Q: What is the target?

A: It is a protein from Alphaproteobacteria that contains an RNA polymerase alpha subunit C-terminal domain, and the sequence here may cover just one domain. The binder is a nanobody.

Q: Here are the sequences, each numbered sequentially, without an antibody numbering scheme.

Target: MQPCDKEKTAQFDYSRLGKSFSVLSKPAQRALINNGIFTTSDLAKWTRADLAKLHGIGPSAFPKLDGILGADGLAFKR

Starting nanobody: EVQLLESGGGLVQAGDSLRLSCAASGRTDSLVNMGWFRQAPGKEREFVAAILIFLGNTYYADSVKGRFTISRDNAKNTVYLQMNSLKPEDTAIYYCAAARRFTIRRYSLESSYDYWGQGTQVTVSS

In silico complex, binder last:
Amino acid sequence: MQPCDKEKTAQFDYSRLGKSFSVLSKPAQRALINNGIFTTSDLAKWTRADLAKLHGIGPSAFPKLDGILGADGLAFKR
Amino acid sequence: EVQLLESGGGLVQAGDSLRLSCAASGRTDSLVNMGWFRQAPGKEREFVAAILIFLGNTYYADSVKGRFTISRDNAKNTVYLQMNSLKPEDTAIYYCAAARRFTIRRYSLESSYDYWGQGTQVTVSS
């Protein structure tokens, strides 16, 4: 259950995310959208530490995010 | 603390097929990439194939393209190497490798991999 998730019906346009982001959980995808992250270039502007602070971004997301960035030749900001 | 265990090696005739398996155990949820390397007698260990665990993208050495297929079992932490049309020059010890990072420019380098299996022998006789 997601007791601390948004109570209102969430209306997210997941198509705004690059296709590879579909491997992430829905909460993680929403966290990215809510913070203006739609592409791997957007994602690469964030440090791993700052991204980890976002609600919806748990430890299991990082291997997926690392793969997404690495496949495009990018990495999290240092 | 990732352990990799290869299986499926053996002695076959040229033209035969074999399927290698690599089972990963331990703290596997940090893994991003798994792959295969091989080392023939008297040669350096060379890249064979790699797969992004979650995205499913695959990468192959030119020498095996069209003959070998890397895949994964979504329900298990297991990666497979289907080797078709085997040739004597495919004779080698095949090593499974796994990494916590992936970069498109370095996936074929041994130094990109954090964990290694013990290897399984594949021998292809003419």
């Amino acid at each position: 259950m997601q007791p601390c998730d948004k109570e209102k019906t969430a209306q997210f346009d997941y198509s705004r995310l690059g296709k590879s982001f579909s491997v992430l959980s829905k909460p993680a995808q929403r966290a990215l959208i809510n913070n203006g992250i739609f592409t791997t270039s957007d994602l690469a502007k964030w440090t791993r530490a700052d991204l980890a602070k976002l609600h919806g971004i748990g430890p299991s997301a990082f291997p997926k995010l690392d793969g997404i960035l690495g496949a495009d030749g990018l990495a999290f900001k240092r | 603390e990732v352990q990799l265990l290869e299986s499926g090696g053996g002695l076959v005739q040229a033209g035969d097929s074999l399927r290698l398996s690599c089972a990963a155990s331990g703290r596997t949820d940090s893994l991003v990439n798994m792959g295969w390397f091989r080392q023939a007698p008297g040669k350096e260990r060379e890249f064979v194939a790699a797969i992004l665990i979650f995205l499913g993208n695959t990468y192959y050495a030119d020498s095996v393209k069209g003959r070998f297929t890397i895949s994964r079992d979504n329900a298990k932490n297991t990666v497979y190497l289907q080797m078709n049309s085997l040739k004597p020059e495919d004779t080698a010890i095949y090593y499974c490798a796994a990494a916590r990072r992936f970069t498109i420019r370095r996936y074929s380098l041994e130094s990109s991999y954090d964990y290694w299996g013990q290897g399984t022998q594949v021998t292809v006789s003419s």

Where is the site?

A: It is mostly helical, running from target P63 to the loop residue G73, with S20 and V23 alongside. All structures and binding changes here are computed, not measured.

At the start, the binder's V32 in CDR1 rests on target P63. In CDR2, F54 lies against P63 and K64, and L55 against V23 and I68. In CDR3, R101 forms a salt bridge with D66 but also lies near the target's like-charged R48, F102 covers G70 and A71, and I104 makes a backbone hydrogen bond with G70. Each mutant is compared with the parent, the best design so far.

Q: What does F54→L do?

A: The mutant is a far poorer predicted binder. The binder's ring lay against target P63 and K64, and with leucine the model finds no convincing arrangement. Proline and lysine's carbon chain probably suit a broad, flat partner.

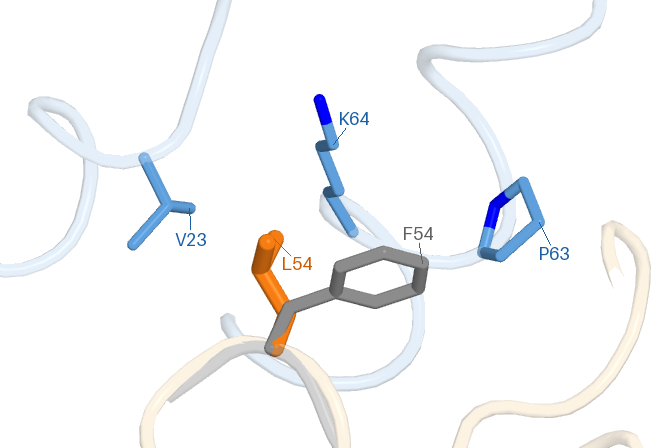
F54→L overlaid on the parent's pose near target V23, P63 and K64, with the old side chain gray, the new one orange and the target blue. Here and below, any dashes link polar atoms that lie close in one sampled model; some don't hold up in repeat predictions, and the text doesn't count them.

Q: And L55→K?

A: It is predicted to diminish binding sharply. The binder's leucine nestles against target V23 and I68, whereas the lysine mutant cannot be placed reliably. Burying a charge between these greasy side chains is likely costly.

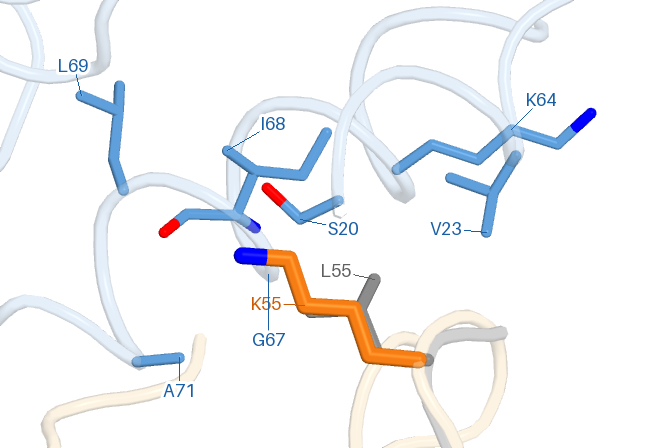
L55→K overlaid on the parent's pose near target V23 and I68.

Q: How does S30→I fare, in CDR1?

A: It is a better predicted binder and becomes the parent. Isoleucine is larger and more hydrophobic than serine, but both only graze target P63, so the contacts leave the gain unexplained.

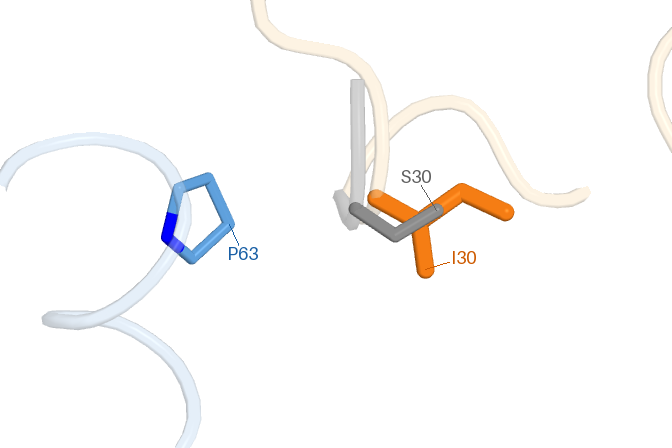
S30→I beside target P63.

Q: What about Y59→E, in CDR2?

A: This is a much poorer predicted binder. The binder's tyrosine only brushes target A71, yet glutamate leaves the docking uncertain. The ring may support the neighboring loops, or an acid may be unwelcome near target D72.

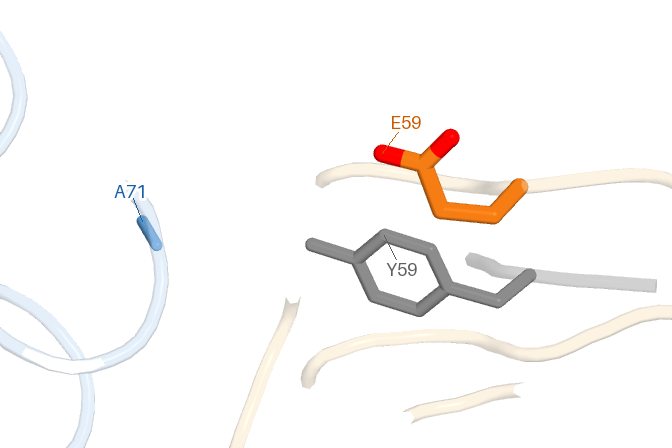
Y59→E beside target A71.

Q: What happens with L55→N?

A: Asparagine is predicted to diminish binding greatly. In this parent, the binder's L55 lies against target S20, G67 and I68, and the mutant has no dependable pose. Asparagine is close to leucine in size but polar, so it probably suits this patch badly.

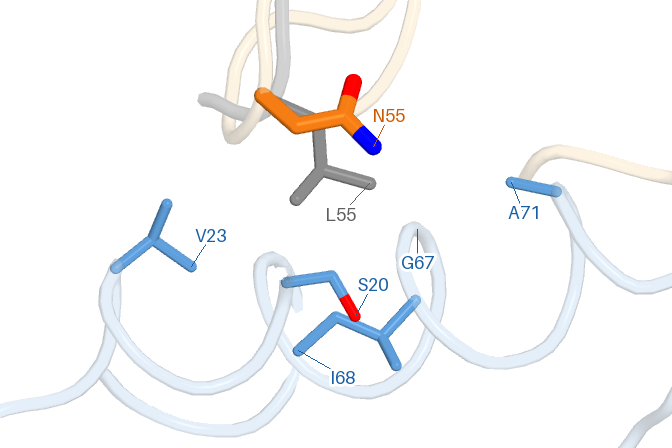
L55→N overlaid on the parent's pose near target S20, G67 and I68.

Q: And L52→H, also in CDR2?

A: The result is a far poorer predicted binder. The binder's leucine skims target G67 and A71, while histidine presses against G67 and hydrogen-bonds to its backbone. A new hydrogen bond is no guarantee of improvement, and it may not repay the cost of burying a polar ring.

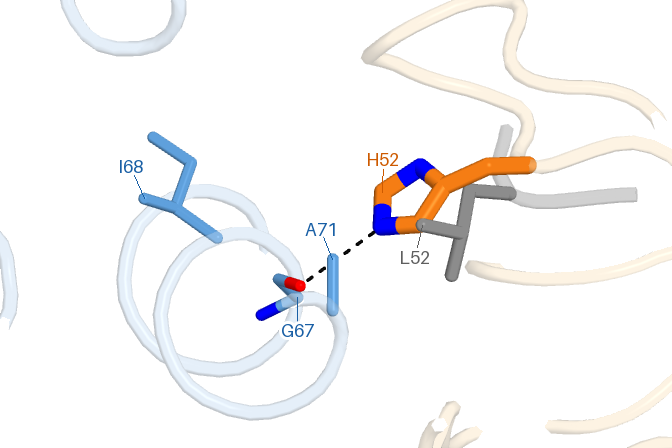
L52→H beside target G67, I68 and A71.

Q: What comes of R105→L, in CDR3?

A: It is predicted to diminish binding. The binder's arginine donates a hydrogen bond to the backbone of target G73, just past the helix. Leucine's side chain has no donor and keeps no lasting contact, which plausibly explains the loss.

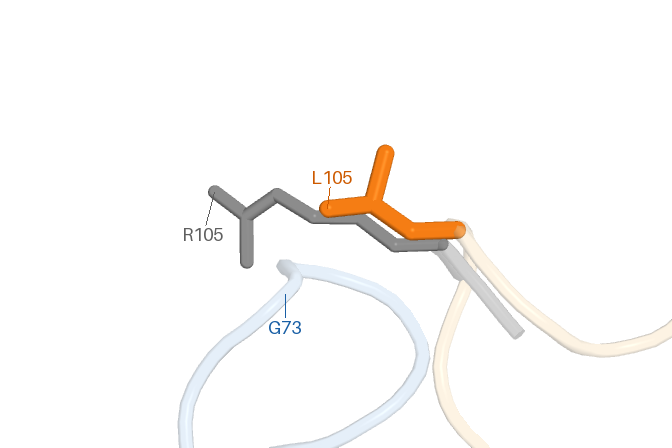
R105→L beside target G73.

Q: How about L31→D, in CDR1?

A: That mutant is a much poorer predicted binder. The binder's leucine has only a glancing contact with target P63, yet aspartate leaves no trustworthy pose. So light a contact explains little, and the leucine may instead help shape its loop.

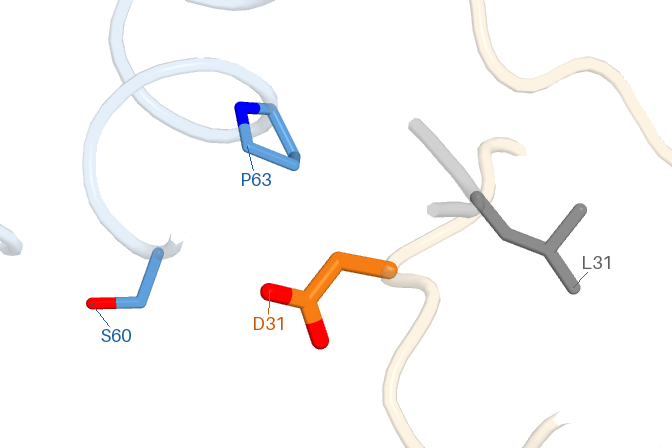
L31→D overlaid on the parent's pose near target S60 and P63.

Q: What does L55→A give?

A: Alanine is predicted to diminish binding heavily. The binder's leucine reaches target S20, G67 and I68, but the shortened version does not settle convincingly. Being nonpolar seems insufficient without the bulk to fill the space.

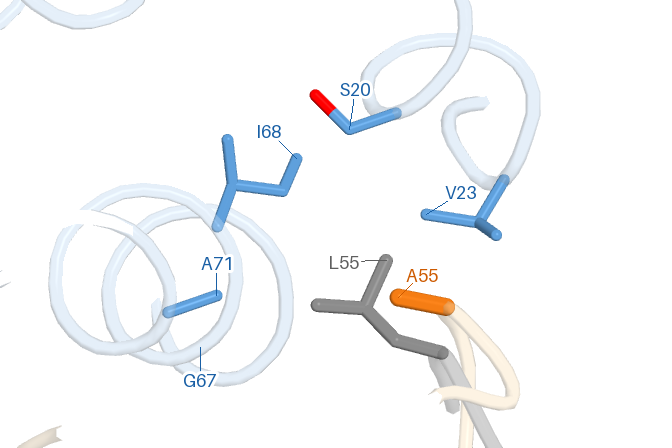
L55→A near target S20, G67 and I68.

Q: And Y59→F?

A: It is a poorer predicted binder. Removing the binder's hydroxyl ends the light touch on target A71. The loss is smaller than with glutamate, suggesting that both the ring and the hydroxyl contribute.

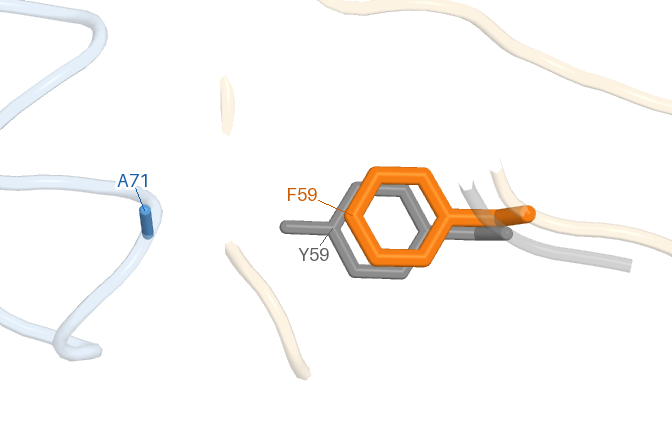
Y59→F beside target A71.

Q: What is the effect of L52→K?

A: The mutation is predicted to diminish binding severely. The binder's leucine sits lightly by target G67 and A71, and with lysine the complex is poorly defined. Together with the histidine result, this suggests a spot that tolerates polar groups badly.

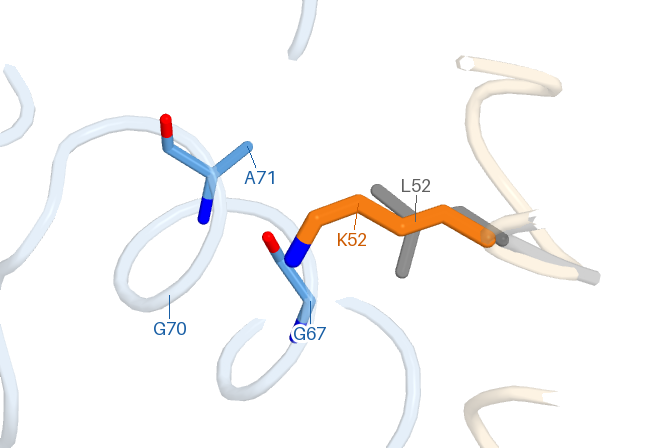
L52→K overlaid on the parent's pose near target G67, G70 and A71.

Q: How does L55→P turn out?

A: Proline makes a far poorer predicted binder. No reliable pose replaces the one in which the binder's leucine meets target S20, G67 and I68. Proline has less reach and restricts the backbone, which may distort CDR2.

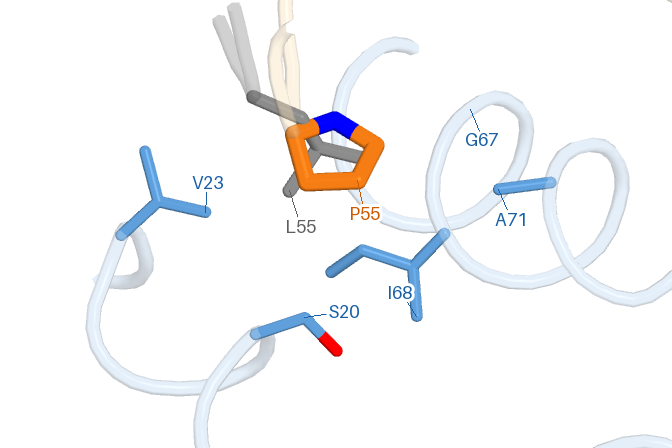
L55→P near target S20, G67 and I68.

Q: What about R100→K, in CDR3?

A: Predicted binding is essentially unchanged, and the parent keeps arginine. Both binder side chains are positive and only just reach target D66, so little seems to depend on which one is present.

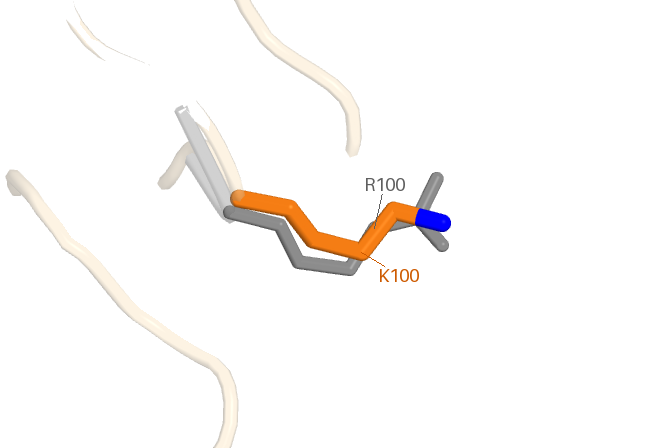
R100→K, with no target residue close enough to be drawn.

Q: And F102→Y?

A: This mutant is a much poorer predicted binder. The binder's phenylalanine covers target G70 and A71, and tyrosine leaves the placement in doubt. Such small residues let a ring lie close to the helix, perhaps leaving no room or partner for a hydroxyl.

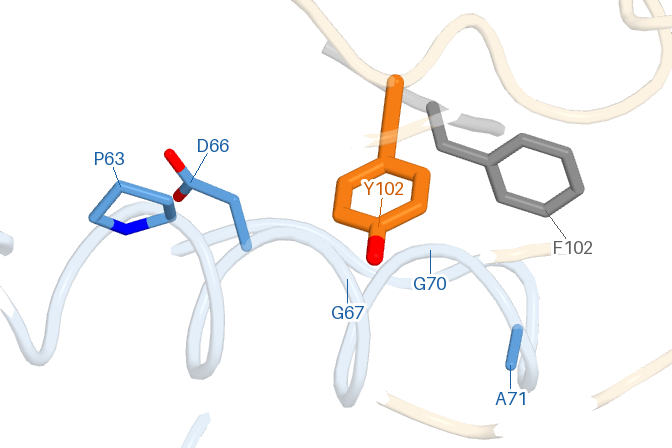
F102→Y near target D66, G67, G70 and A71.

Q: What does L55→I do?

A: It is predicted to diminish binding greatly. The binder's leucine contacts target S20, G67 and I68, while isoleucine contacts V23 and I68. Leucine touches that same pair in the starting design, so the contacts alone do not explain the drop. Branching closer to the backbone may spoil the fit.

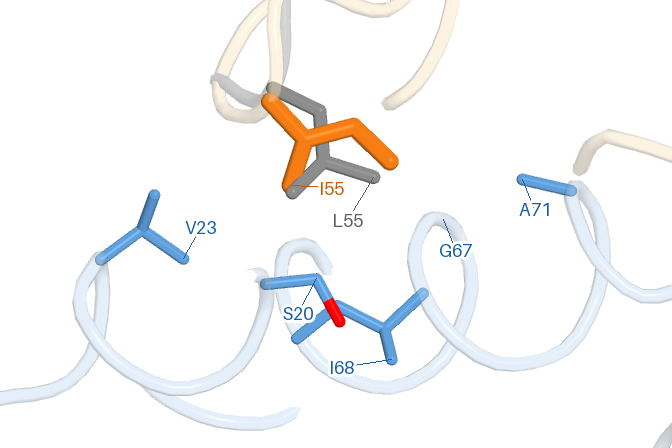
L55→I near target S20, V23, G67 and I68.

Q: How does F54→Y compare?

A: It is predicted to boost binding, and it joins S30→I in the parent. The binder's ring stays against target P63 and K64, and its V32 gains a contact with target D66. Tyrosine keeps the flat face that leucine lacks and may seat the loops better, though no hydrogen bond from its hydroxyl is evident.

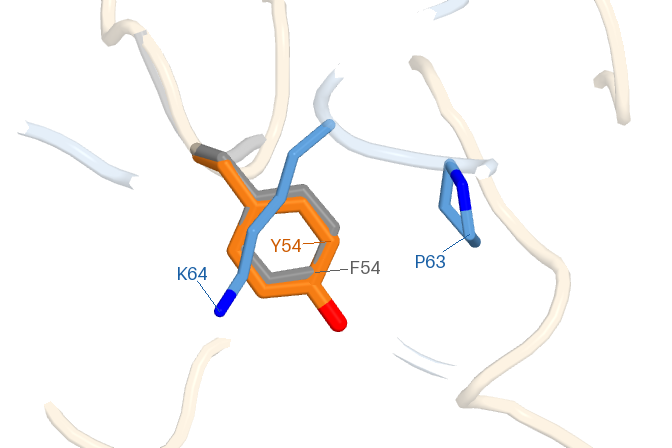
F54→Y beside target P63 and K64.

Q: And T103→D, in CDR3?

A: The mutant is a better predicted binder and takes over as parent. Threonine and aspartate both make only faint contact with target G70, so the interface offers no clear reason. The acid might steady the binder's arginine-rich loop.

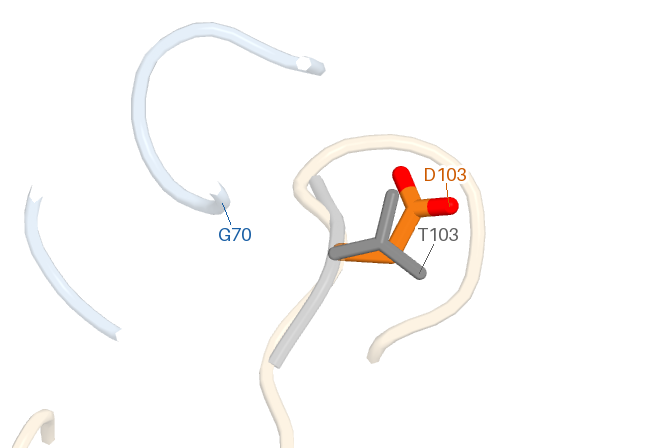
T103→D beside target G70.

Q: What happens with I104→G?

A: Glycine is predicted to diminish binding steeply. The backbone hydrogen bond to target G70 survives, but the binder's side-chain contact with A71 disappears, and a new contact between its L55 and target G67 does not compensate. Isoleucine probably supplies both nonpolar surface and loop stiffness.

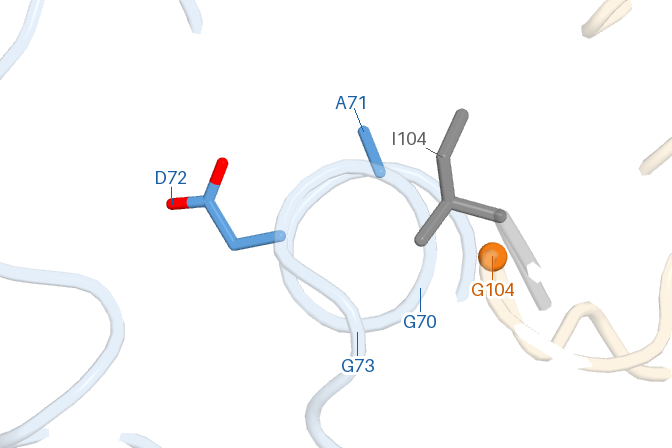
I104→G near target G70, A71, D72 and G73.

Q: Which design is best overall?

A: The one carrying S30→I + F54→Y + T103→D. It is a far better predicted binder than the start, with a confidently modelled interface.

Final nanobody: EVQLLESGGGLVQAGDSLRLSCAASGRTDILVNMGWFRQAPGKEREFVAAILIYLGNTYYADSVKGRFTISRDNAKNTVYLQMNSLKPEDTAIYYCAAARRFDIRRYSLESSYDYWGQGTQVTVSS

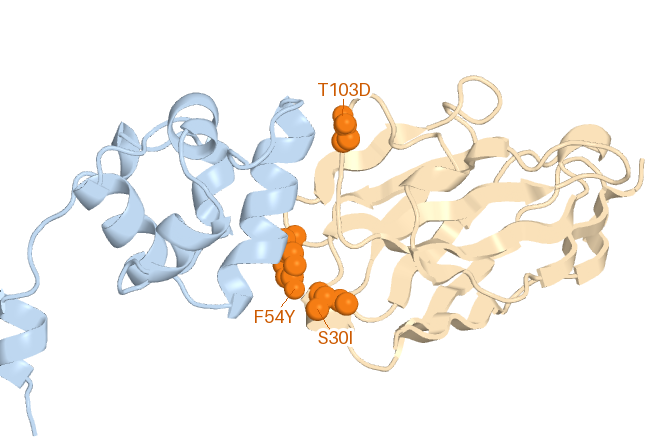
The final complex, with the target pale blue, the binder pale orange and the side chains that differ from the start as orange spheres.

Q: So what does this target want from a binder?

A: The predictions favor close, largely nonpolar contact along its helix. The binder needs an aromatic ring at 54 against target P63 and K64, preferably tyrosine, and leucine at 55 against V23 and I68, where even isoleucine falls far short. Phenylalanine at 102 covers G70 and A71, and isoleucine at 104 adds contact with A71 to its backbone bond with G70. The binder's V32 rests on P63 and D66, though no mutation tests it.

Around that core, the predictions favor the binder's I30 and D103, for unclear reasons, along with keeping L31, L52, Y59 and R105, while arginine or lysine serves at 100. They argue against the polar or charged replacements tried at 31, 52 and 55, an acid at 59, a hydroxyl on the ring at 102, and smaller side chains at 54, 55 or 104.